The surface this binder covers has two parts: a helix with exposed nonpolar and polar side chains and, beside it, a loop near the end of the chain. It belongs to a BLUF domain-containing protein from an unclassified Polynucleobacter.

Here is the target: MALQTTHPSSGPVGDTELVSLSYVSELKQPLETLELMQLVDLAIARNISLNITGVLSCEGNRFCQIIEGPAAAIETLWSSIKNDQRHYNIFTLGTKKIKQRAFANWSMRLIDSKKMATFNPKLKNGD

And here is the starting design, a 75-residue minibinder with three helices: SKKLWELVKEEFFRLLKEVSKIDPKLSLEWAIEAQEIAYKLRKAEAKGKPEKPLRKAIKLMEKIRKYLKEEYAKQ

Predicted structure:
Amino acid sequence: MALQTTHPSSGPVGDTELVSLSYVSELKQPLETLELMQLVDLAIARNISLNITGVLSCEGNRFCQIIEGPAAAIETLWSSIKNDQRHYNIFTLGTKKIKQRAFANWSMRLIDSKKMATFNPKLKNGD
Amino acid sequence: SKKLWELVKEEFFRLLKEVSKIDPKLSLEWAIEAQEIAYKLRKAEAKGKPEKPLRKAIKLMEKIRKYLKEEYAKQ
Repeated sequence: MALQTTHPSSGPVGDTELVSLSYVSELKQPLETLELMQLVDLAIARNISLNITGVLSCEGNRFCQIIEGPAAAIETLWSSIKNDQRHYNIFTLGTKKIKQRAFANWSMRLIDSKKMATFNPKLKNGD
Repeated sequence: SKKLWELVKEEFFRLLKEVSKIDPKLSLEWAIEAQEIAYKLRKAEAKGKPEKPLRKAIKLMEKIRKYLKEEYAKQ
């Protein structure tokens, strides 16, 4: 009989668990409409491959996303978001476990900031 | 050959570039609508039923083109 005891590891939330992450940030340069449309297109493609869904708003220099998906995919995407040199002053309330997607039909949906505020009042974007 | 949703997206891109030179806020409002239409067209086209979102795309393009024609006529 082994003398070692198995201690439960205080690991992160399971990598396949469904989580949501919301953040706001400030763009170093405003995005022109074309740049924003291209950004959304790239996000759609990336999110399809990662089983991520969400919404995005951009008003002036203020950028906001809510993203949902498997915990491992969200963690990887969040690392990329934090390192993106196009924005700074990044603020998040962290990830949370969810039972059901709020945006299941959208790999990414561009919305105005008034609508974004209805989904997460704690991350104010201004109207 | 390109899918309908790709062609629609490219045309919205071209039109909204011109709108943004005149009225960036309006261009953003229309980009929100255009992105939604193109996304729905992509899903509908994959199911072989693109007609309804394609009509919505054409209507918005016509609206944007009319706006641009009127604005350029002021010059």

The binder's first two helices face the target's helix, around Thr33 to Ile48, and its loop, Asn105 to Asp112. Every structure and binding effect we discuss is computed, and none is measured. Each variant is built on the best design so far, the reference, and compared with it. Mutations are always in the binder, and the partners they touch are the target's.

We begin with p.Lys9Gly, in the first helix, where the lysine rests against Asp41 and forms a salt bridge with it. The calculation strongly disfavors this variant, and no reliable complex emerges. Glycine offers Asp41 no side chain and tends to destabilize helices, and either could contribute.

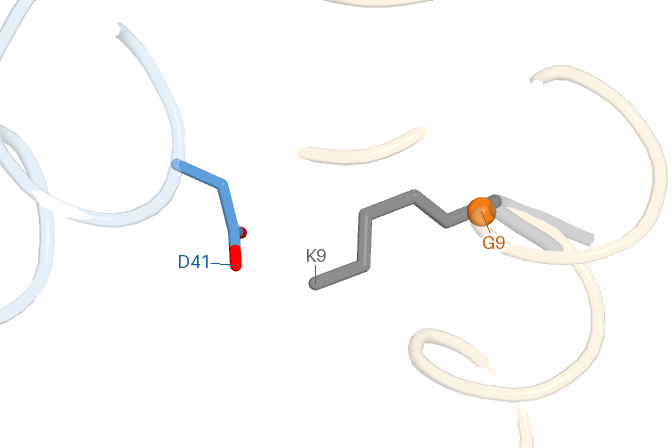
Position 9 in p.Lys9Gly beside Asp41, with the old side chain gray, the new one orange and target residues blue. Here and below, any dashes link polar atoms that lie close in one sampled model; only those that persist from model to model count as bonds in the text.

Next is p.Tyr39Phe, in the second helix. The tyrosine lies against Ile44, Trp106 and Ser107, and hydrogen-bonds to the Asn105 backbone and to both backbone and side chain of Ser107. The mutation is predicted to be very harmful. Phenylalanine keeps the packing but loses the hydrogen bonds, which suggests that the hydroxyl anchors the binder to the loop.

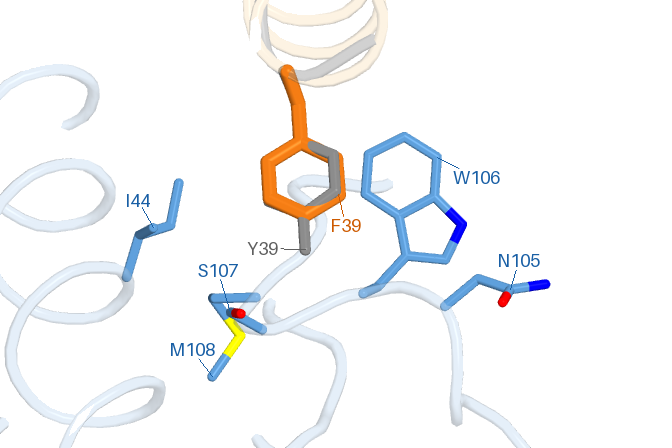
The p.Tyr39Phe site, with Ile44 and the target loop from Asn105 to Met108.

Now take p.Pro24Ser + p.Ser27Leu, early in the second helix. Pro24 grazes Thr33, while Ser27 sits against it and makes a hydrogen bond. This is a poorer predicted binder. Ser24 has no lasting contact, and Leu27 touches Thr33 without the bond. A small polar residue may suit position 27 better, but we cannot separate the mutations.

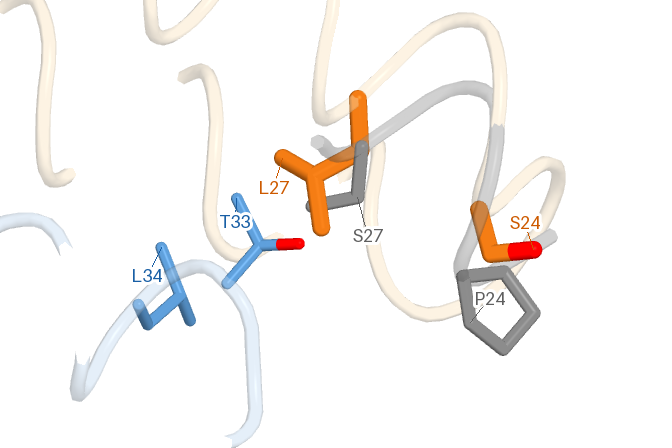
The pair p.Pro24Ser + p.Ser27Leu, near Thr33 and Leu34.

With p.Gln35Arg we reach the middle of the second helix. The glutamine contacts Val40 and Leu110 and hydrogen-bonds to the backbone of Met108 and Leu110. The variant is heavily disfavored. Arginine touches Met37, Val40 and Leu110 and forms a salt bridge with Asp41, but the backbone bonds disappear. Lys9 also stops packing on Asp41, and Tyr39 loses Ile44 and the Ser107 backbone. A long, charged side chain probably fits badly in this largely nonpolar spot and disturbs its neighbors.

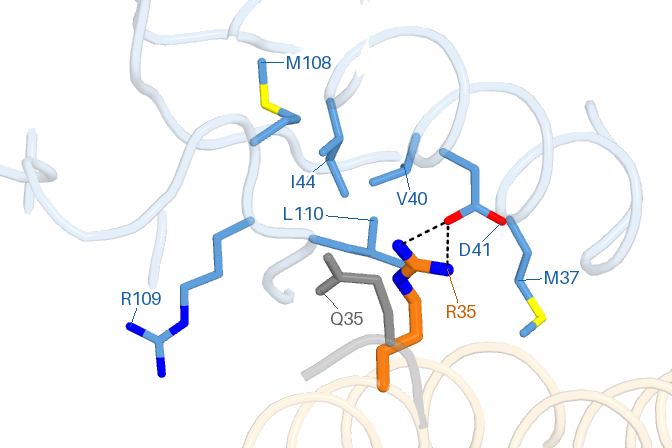
The p.Gln35Arg site among Met37, Val40, Asp41 and Leu110.

In the first helix, p.Phe12Trp enlarges a ring that only brushes Met37. The calculation disfavors it. Tryptophan makes no persistent target contact, and so small a loss hardly explains the result.

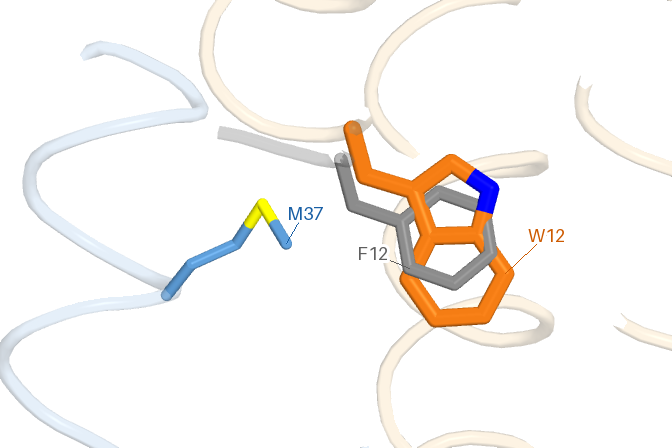
The p.Phe12Trp site, shown with Met37.

Late in the second helix, p.Arg42Val replaces an arginine in marginal contact with Ile44 and Ile48. It is a much poorer predicted binder, with no dependable bound arrangement. Those faint contacts do not account for that, though valine's branched side chain may sit poorly in the helix.

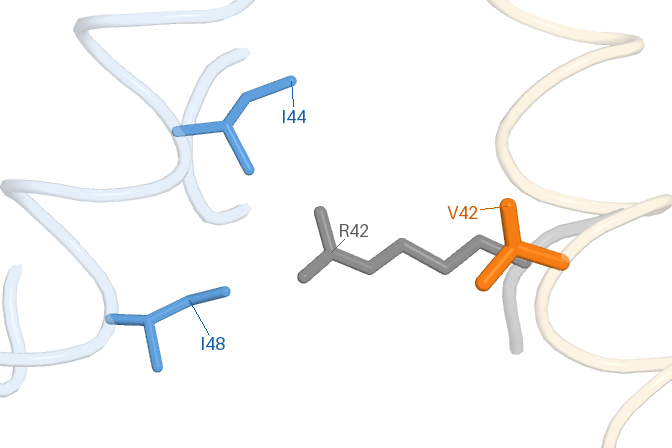
The p.Arg42Val site, facing Ile44 and Ile48.

Then comes p.Phe13Tyr + p.Tyr39Asp. Phe13, in the first helix, rests on Leu34 and Gln38, and Tyr39 holds the loop as we saw. Together the mutations are predicted to be very harmful. Tyr13 lies against Leu34 and Met37 and hydrogen-bonds to Asp41 and the Met37 backbone. Asp39, however, scarcely reaches Asn105 and Trp106, and the binder's Glu36 and Lys40 come off Trp106. A loosened loop is a plausible cause, though Tyr13 is not tested alone.

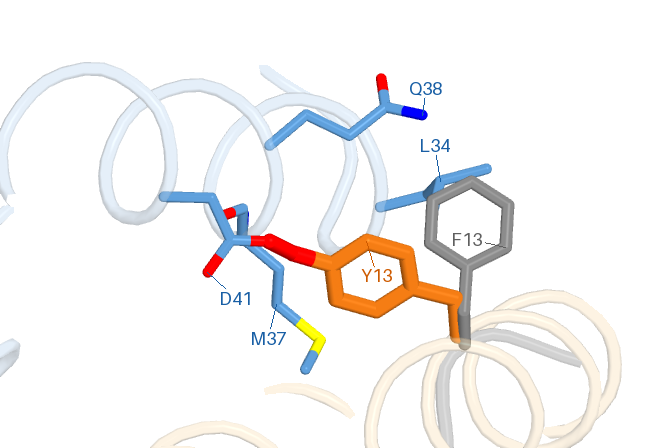
The p.Phe13Tyr mutation, with Leu34, Met37, Gln38 and Asp41.

We return to the glutamine between Val40 and Leu110, with its bonds to the loop backbone, for p.Gln35Trp. The calculation strongly disfavors it and cannot place the binder with confidence. The rigid double ring is probably too big for the space between the target's helix and loop.

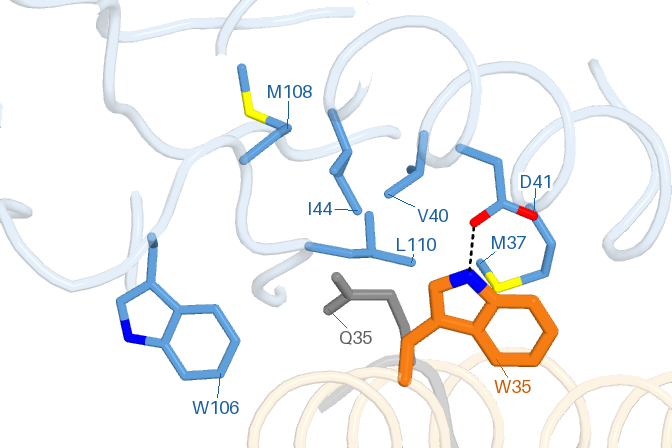
The p.Gln35Trp site, surrounded by Met37, Val40, Ile44, Trp106 and Leu110.

Consider p.Ser20Glu + p.Ile32Arg. Ser20, in the first helix, just skims Thr33, while Ile32, in the second, lies along Leu110, Ile111 and Asp112. This is a better predicted binder and becomes the reference. Glu20 packs against Thr33 and hydrogen-bonds to its side chain and backbone, although it also touches the like-charged Glu32 of the target. Arg32 keeps the isoleucine's partners and adds a salt bridge to Glu59. The binder's Glu36 now packs on Arg109, while Ser27 no longer packs on Thr33. Both longer side chains reach new polar partners, so either or both may be responsible.

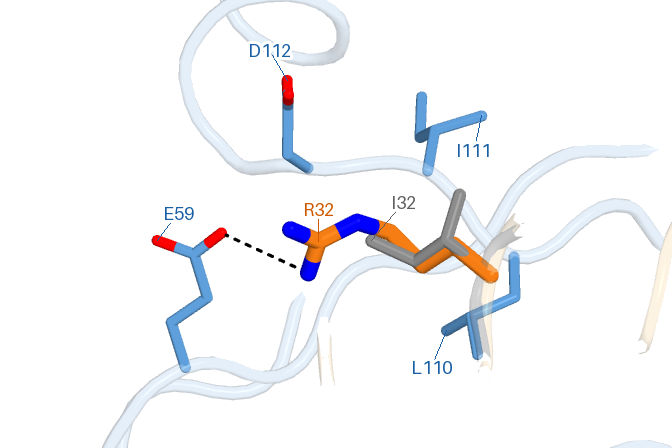
The p.Ile32Arg mutation, with Glu59, Leu110, Ile111 and Asp112.

On that background we try p.Leu28Lys + p.Tyr39His. Leu28, in the second helix, lightly touches Thr33, Leu36, Cys58 and Glu59, and Tyr39 spans Ile44 and the loop. The pair is predicted to be harmful. Lys28 hydrogen-bonds to the backbone of the target's Leu31. His39 keeps Trp106 and the Asn105 bond but gives up Ile44 and Ser107. Elsewhere the binder's Lys17 gains Leu34, while Phe13, Glu36 and Lys40 shed some packing. Histidine seems only a partial substitute for tyrosine, though Lys28 may share the cost.

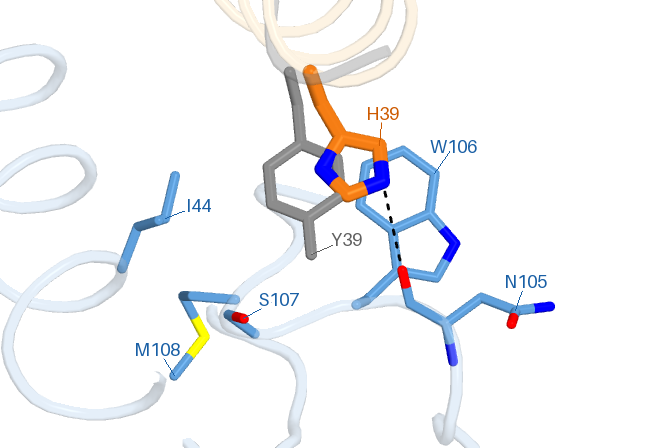
The p.Tyr39His mutation, beside Ile44, Asn105, Trp106 and Ser107.

In p.Leu16Phe + p.Ala34Pro, both positions face Met37: Leu16 presses on it from the first helix, and Ala34 grazes it from the second. The variant is strongly disfavored and yields no trustworthy complex. Proline in mid-helix breaks backbone hydrogen bonding, and phenylalanine may crowd Met37. Either could be enough.

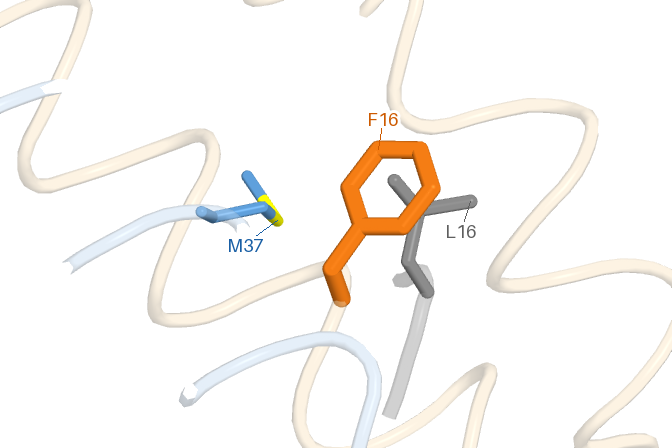
The p.Leu16Phe mutation, next to Met37.

Back at the lysine that pairs with Asp41, we have p.Lys9Asn. This is predicted to be harmless, with no clear gain, so the reference stays. Asparagine replaces the salt bridge with a hydrogen bond to Asp41. Set beside the glycine result, this suggests that a polar side chain can serve here without a charge.

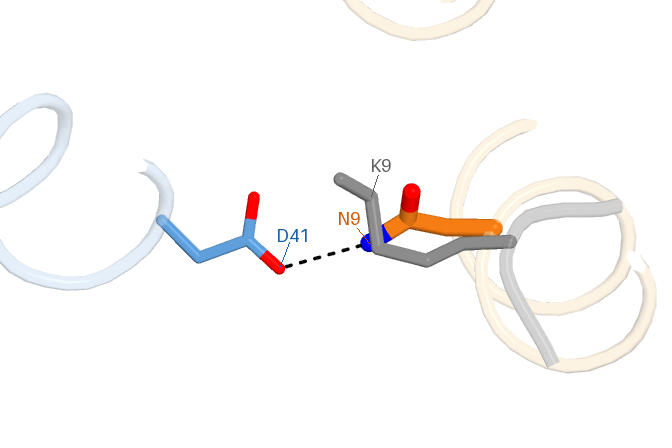
The p.Lys9Asn site, opposite Asp41.

In the third helix, p.Ala57Gly changes a residue with no regular target contact. The calculation is essentially indifferent, and we keep the reference. Glycine makes no contact either, as we might expect away from the interface.

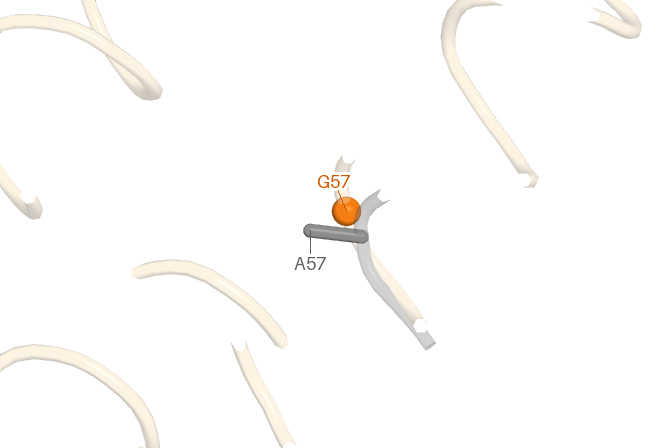
The p.Ala57Gly site, with no target residue near enough to draw.

Now p.Gln35Leu, again replacing the glutamine that touches Val40 and Leu110 and bonds to the loop backbone. It is predicted to be helpful, and we carry it forward. Leucine gives up those bonds but nestles among Met37, Val40, Asp41, Ile44 and Leu110. The binder's Trp5 gains contact with Met37 and a hydrogen bond to Asp41, Lys9 stops packing on Asp41, and Glu20 moves clear of the target's Glu32. The pocket apparently prefers a medium-sized nonpolar group, which fits the arginine and tryptophan results too.

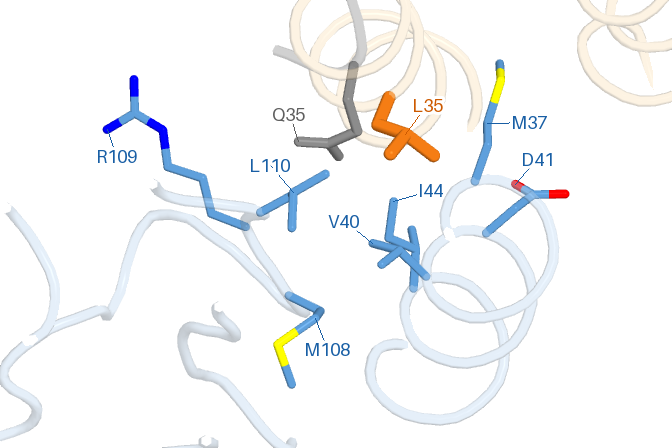
The p.Gln35Leu site, with Met37, Val40, Asp41, Ile44 and Leu110.

Next, p.Leu16Ala trims the leucine lying against Met37. The calculation favors it, making this the new reference. Alanine still touches Met37. Lys9 and Phe13 now pack on Asp41 and Ser27 returns to Thr33, while Trp5 loses its new contacts. The smaller side chain may let the helices settle more comfortably around Met37, consistent with the earlier suspicion about phenylalanine.

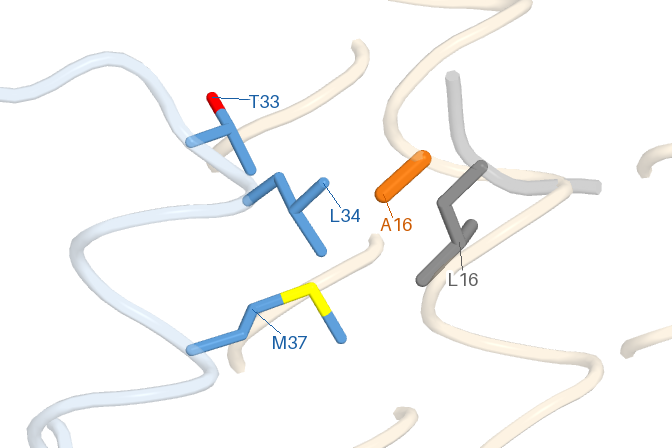
The p.Leu16Ala site, near Thr33, Leu34 and Met37.

The variant p.Ala34Arg + p.Lys40Glu alters the second helix, where Ala34 is only just within reach of Met37 and Lys40 leans on Trp106. It is a far poorer predicted binder, without a credible docked structure. Arginine may not fit the alanine's space, and glutamate reverses the charge beside Trp106, but we cannot apportion the effect.

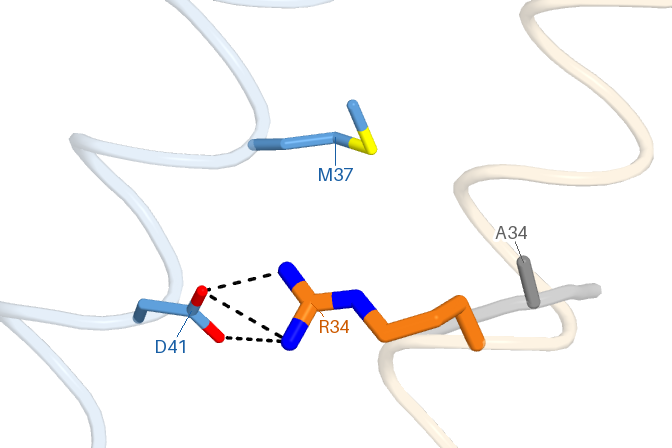
The p.Ala34Arg mutation, with Met37 and Asp41.

With p.Leu28Tyr, we replace a leucine that skims Thr33, Leu36, Cys58, Glu59 and Leu110. The effect is predicted to be neutral, and the mutation is not kept. Tyrosine packs against Leu36, and the binder's Arg32 switches its salt bridge from Glu59 to Asp112. Gains and losses may simply balance.

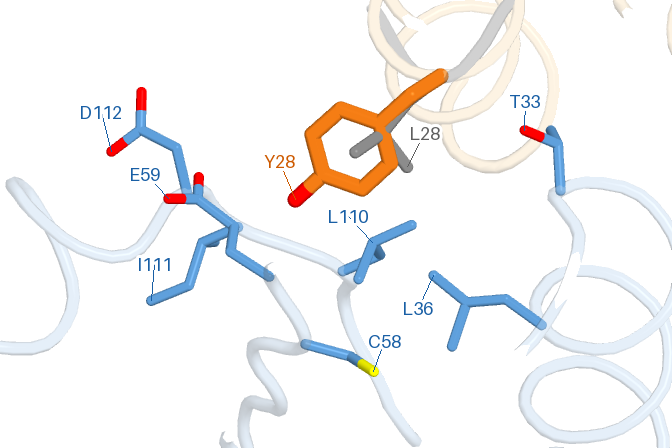
The p.Leu28Tyr site, with Thr33, Leu36, Glu59, Leu110 and Asp112.

Take p.Phe12Tyr + p.Arg32Asn. Phe12 brushes Met37, and Arg32 bridges to Glu59 while lying along Leu110, Ile111 and Asp112. The calculation strongly disfavors the pair, and the binder shifts on the target. Tyr12 remains marginal. Asn32 touches Arg109 and Leu110 and bonds to the Leu110 backbone, but loses Glu59, Ile111 and Asp112. Leu110 trades the binder's Leu35 for Leu28, and Lys17 and Ser27 come off the target's helix, despite added packing on Asp41 and Ile48. Asparagine may lack the reach and nonpolar surface needed here, though Tyr12 could also contribute.

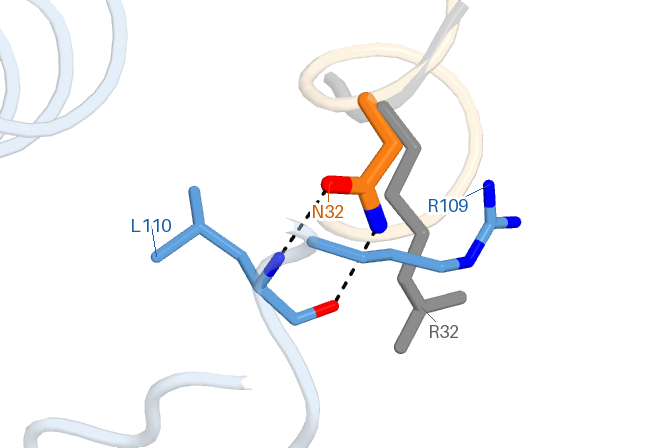
The p.Arg32Asn mutation beside Arg109 and Leu110, with the old binder overlaid on the new pose.

In p.Ser27Gln, we lengthen the serine that sits against Thr33. This is predicted to be very harmful. Glutamine still touches Thr33, but Glu20 loses a hydrogen bond there and again approaches the target's Glu32. Arg32 loses its bridge to Glu59, and Tyr39 its bond to Asn105. As the leucine variant hinted, extra bulk here probably nudges the whole interface out of place.

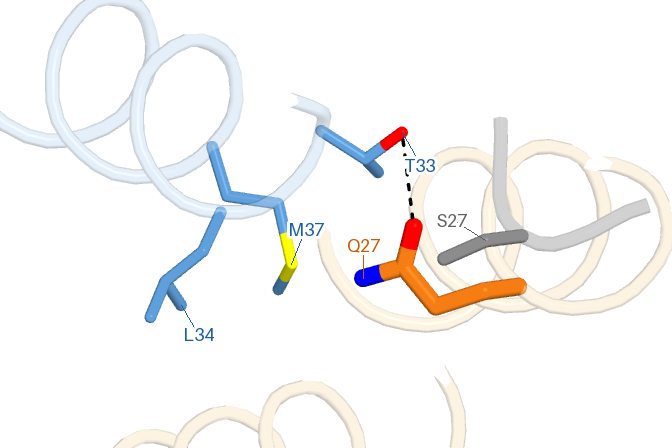
The p.Ser27Gln site, with Thr33, Leu34 and Met37.

The best design is therefore p.Leu16Ala + p.Ser20Glu + p.Ile32Arg + p.Gln35Leu. It is a far better predicted binder than the start, with a confidently modelled interface.

Its sequence is: SKKLWELVKEEFFRLAKEVEKIDPKLSLEWAREALEIAYKLRKAEAKGKPEKPLRKAIKLMEKIRKYLKEEYAKQ

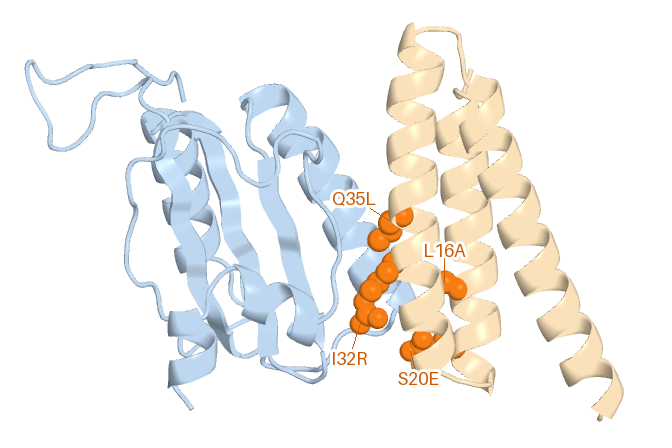
The final complex, with the target pale blue, the binder pale orange and side chains that differ from the start as orange spheres.

So what does this target want? Along its helix, the predictions favor nonpolar cover for Met37 from the binder's Phe13, Ala16, Ala31 and Leu35, with a small side chain at 16 and a medium one at 35, reaching Val40 and Leu110. Asp41 takes a polar partner at position 9, either lysine or asparagine. At Thr33, they favor a small serine at 27, with Glu20 supplying hydrogen bonding.

Along the loop, they favor Tyr39, whose ring packs and whose hydroxyl bonds, supported by Glu36 against Arg109 and Lys40 against Trp106. Arg32 lies along the loop and reaches Glu59, though its predicted benefit is seen only together with Glu20.

They disfavor removing the hydroxyl at 39, arginine or tryptophan at 35, and more bulk at 27. They also warn against glycine at 9, tryptophan at 12 and valine at 42, and, from paired mutations only, against replacing Ala34. Throughout, a new contact counts for little in these predictions if it comes at the expense of the existing anchors.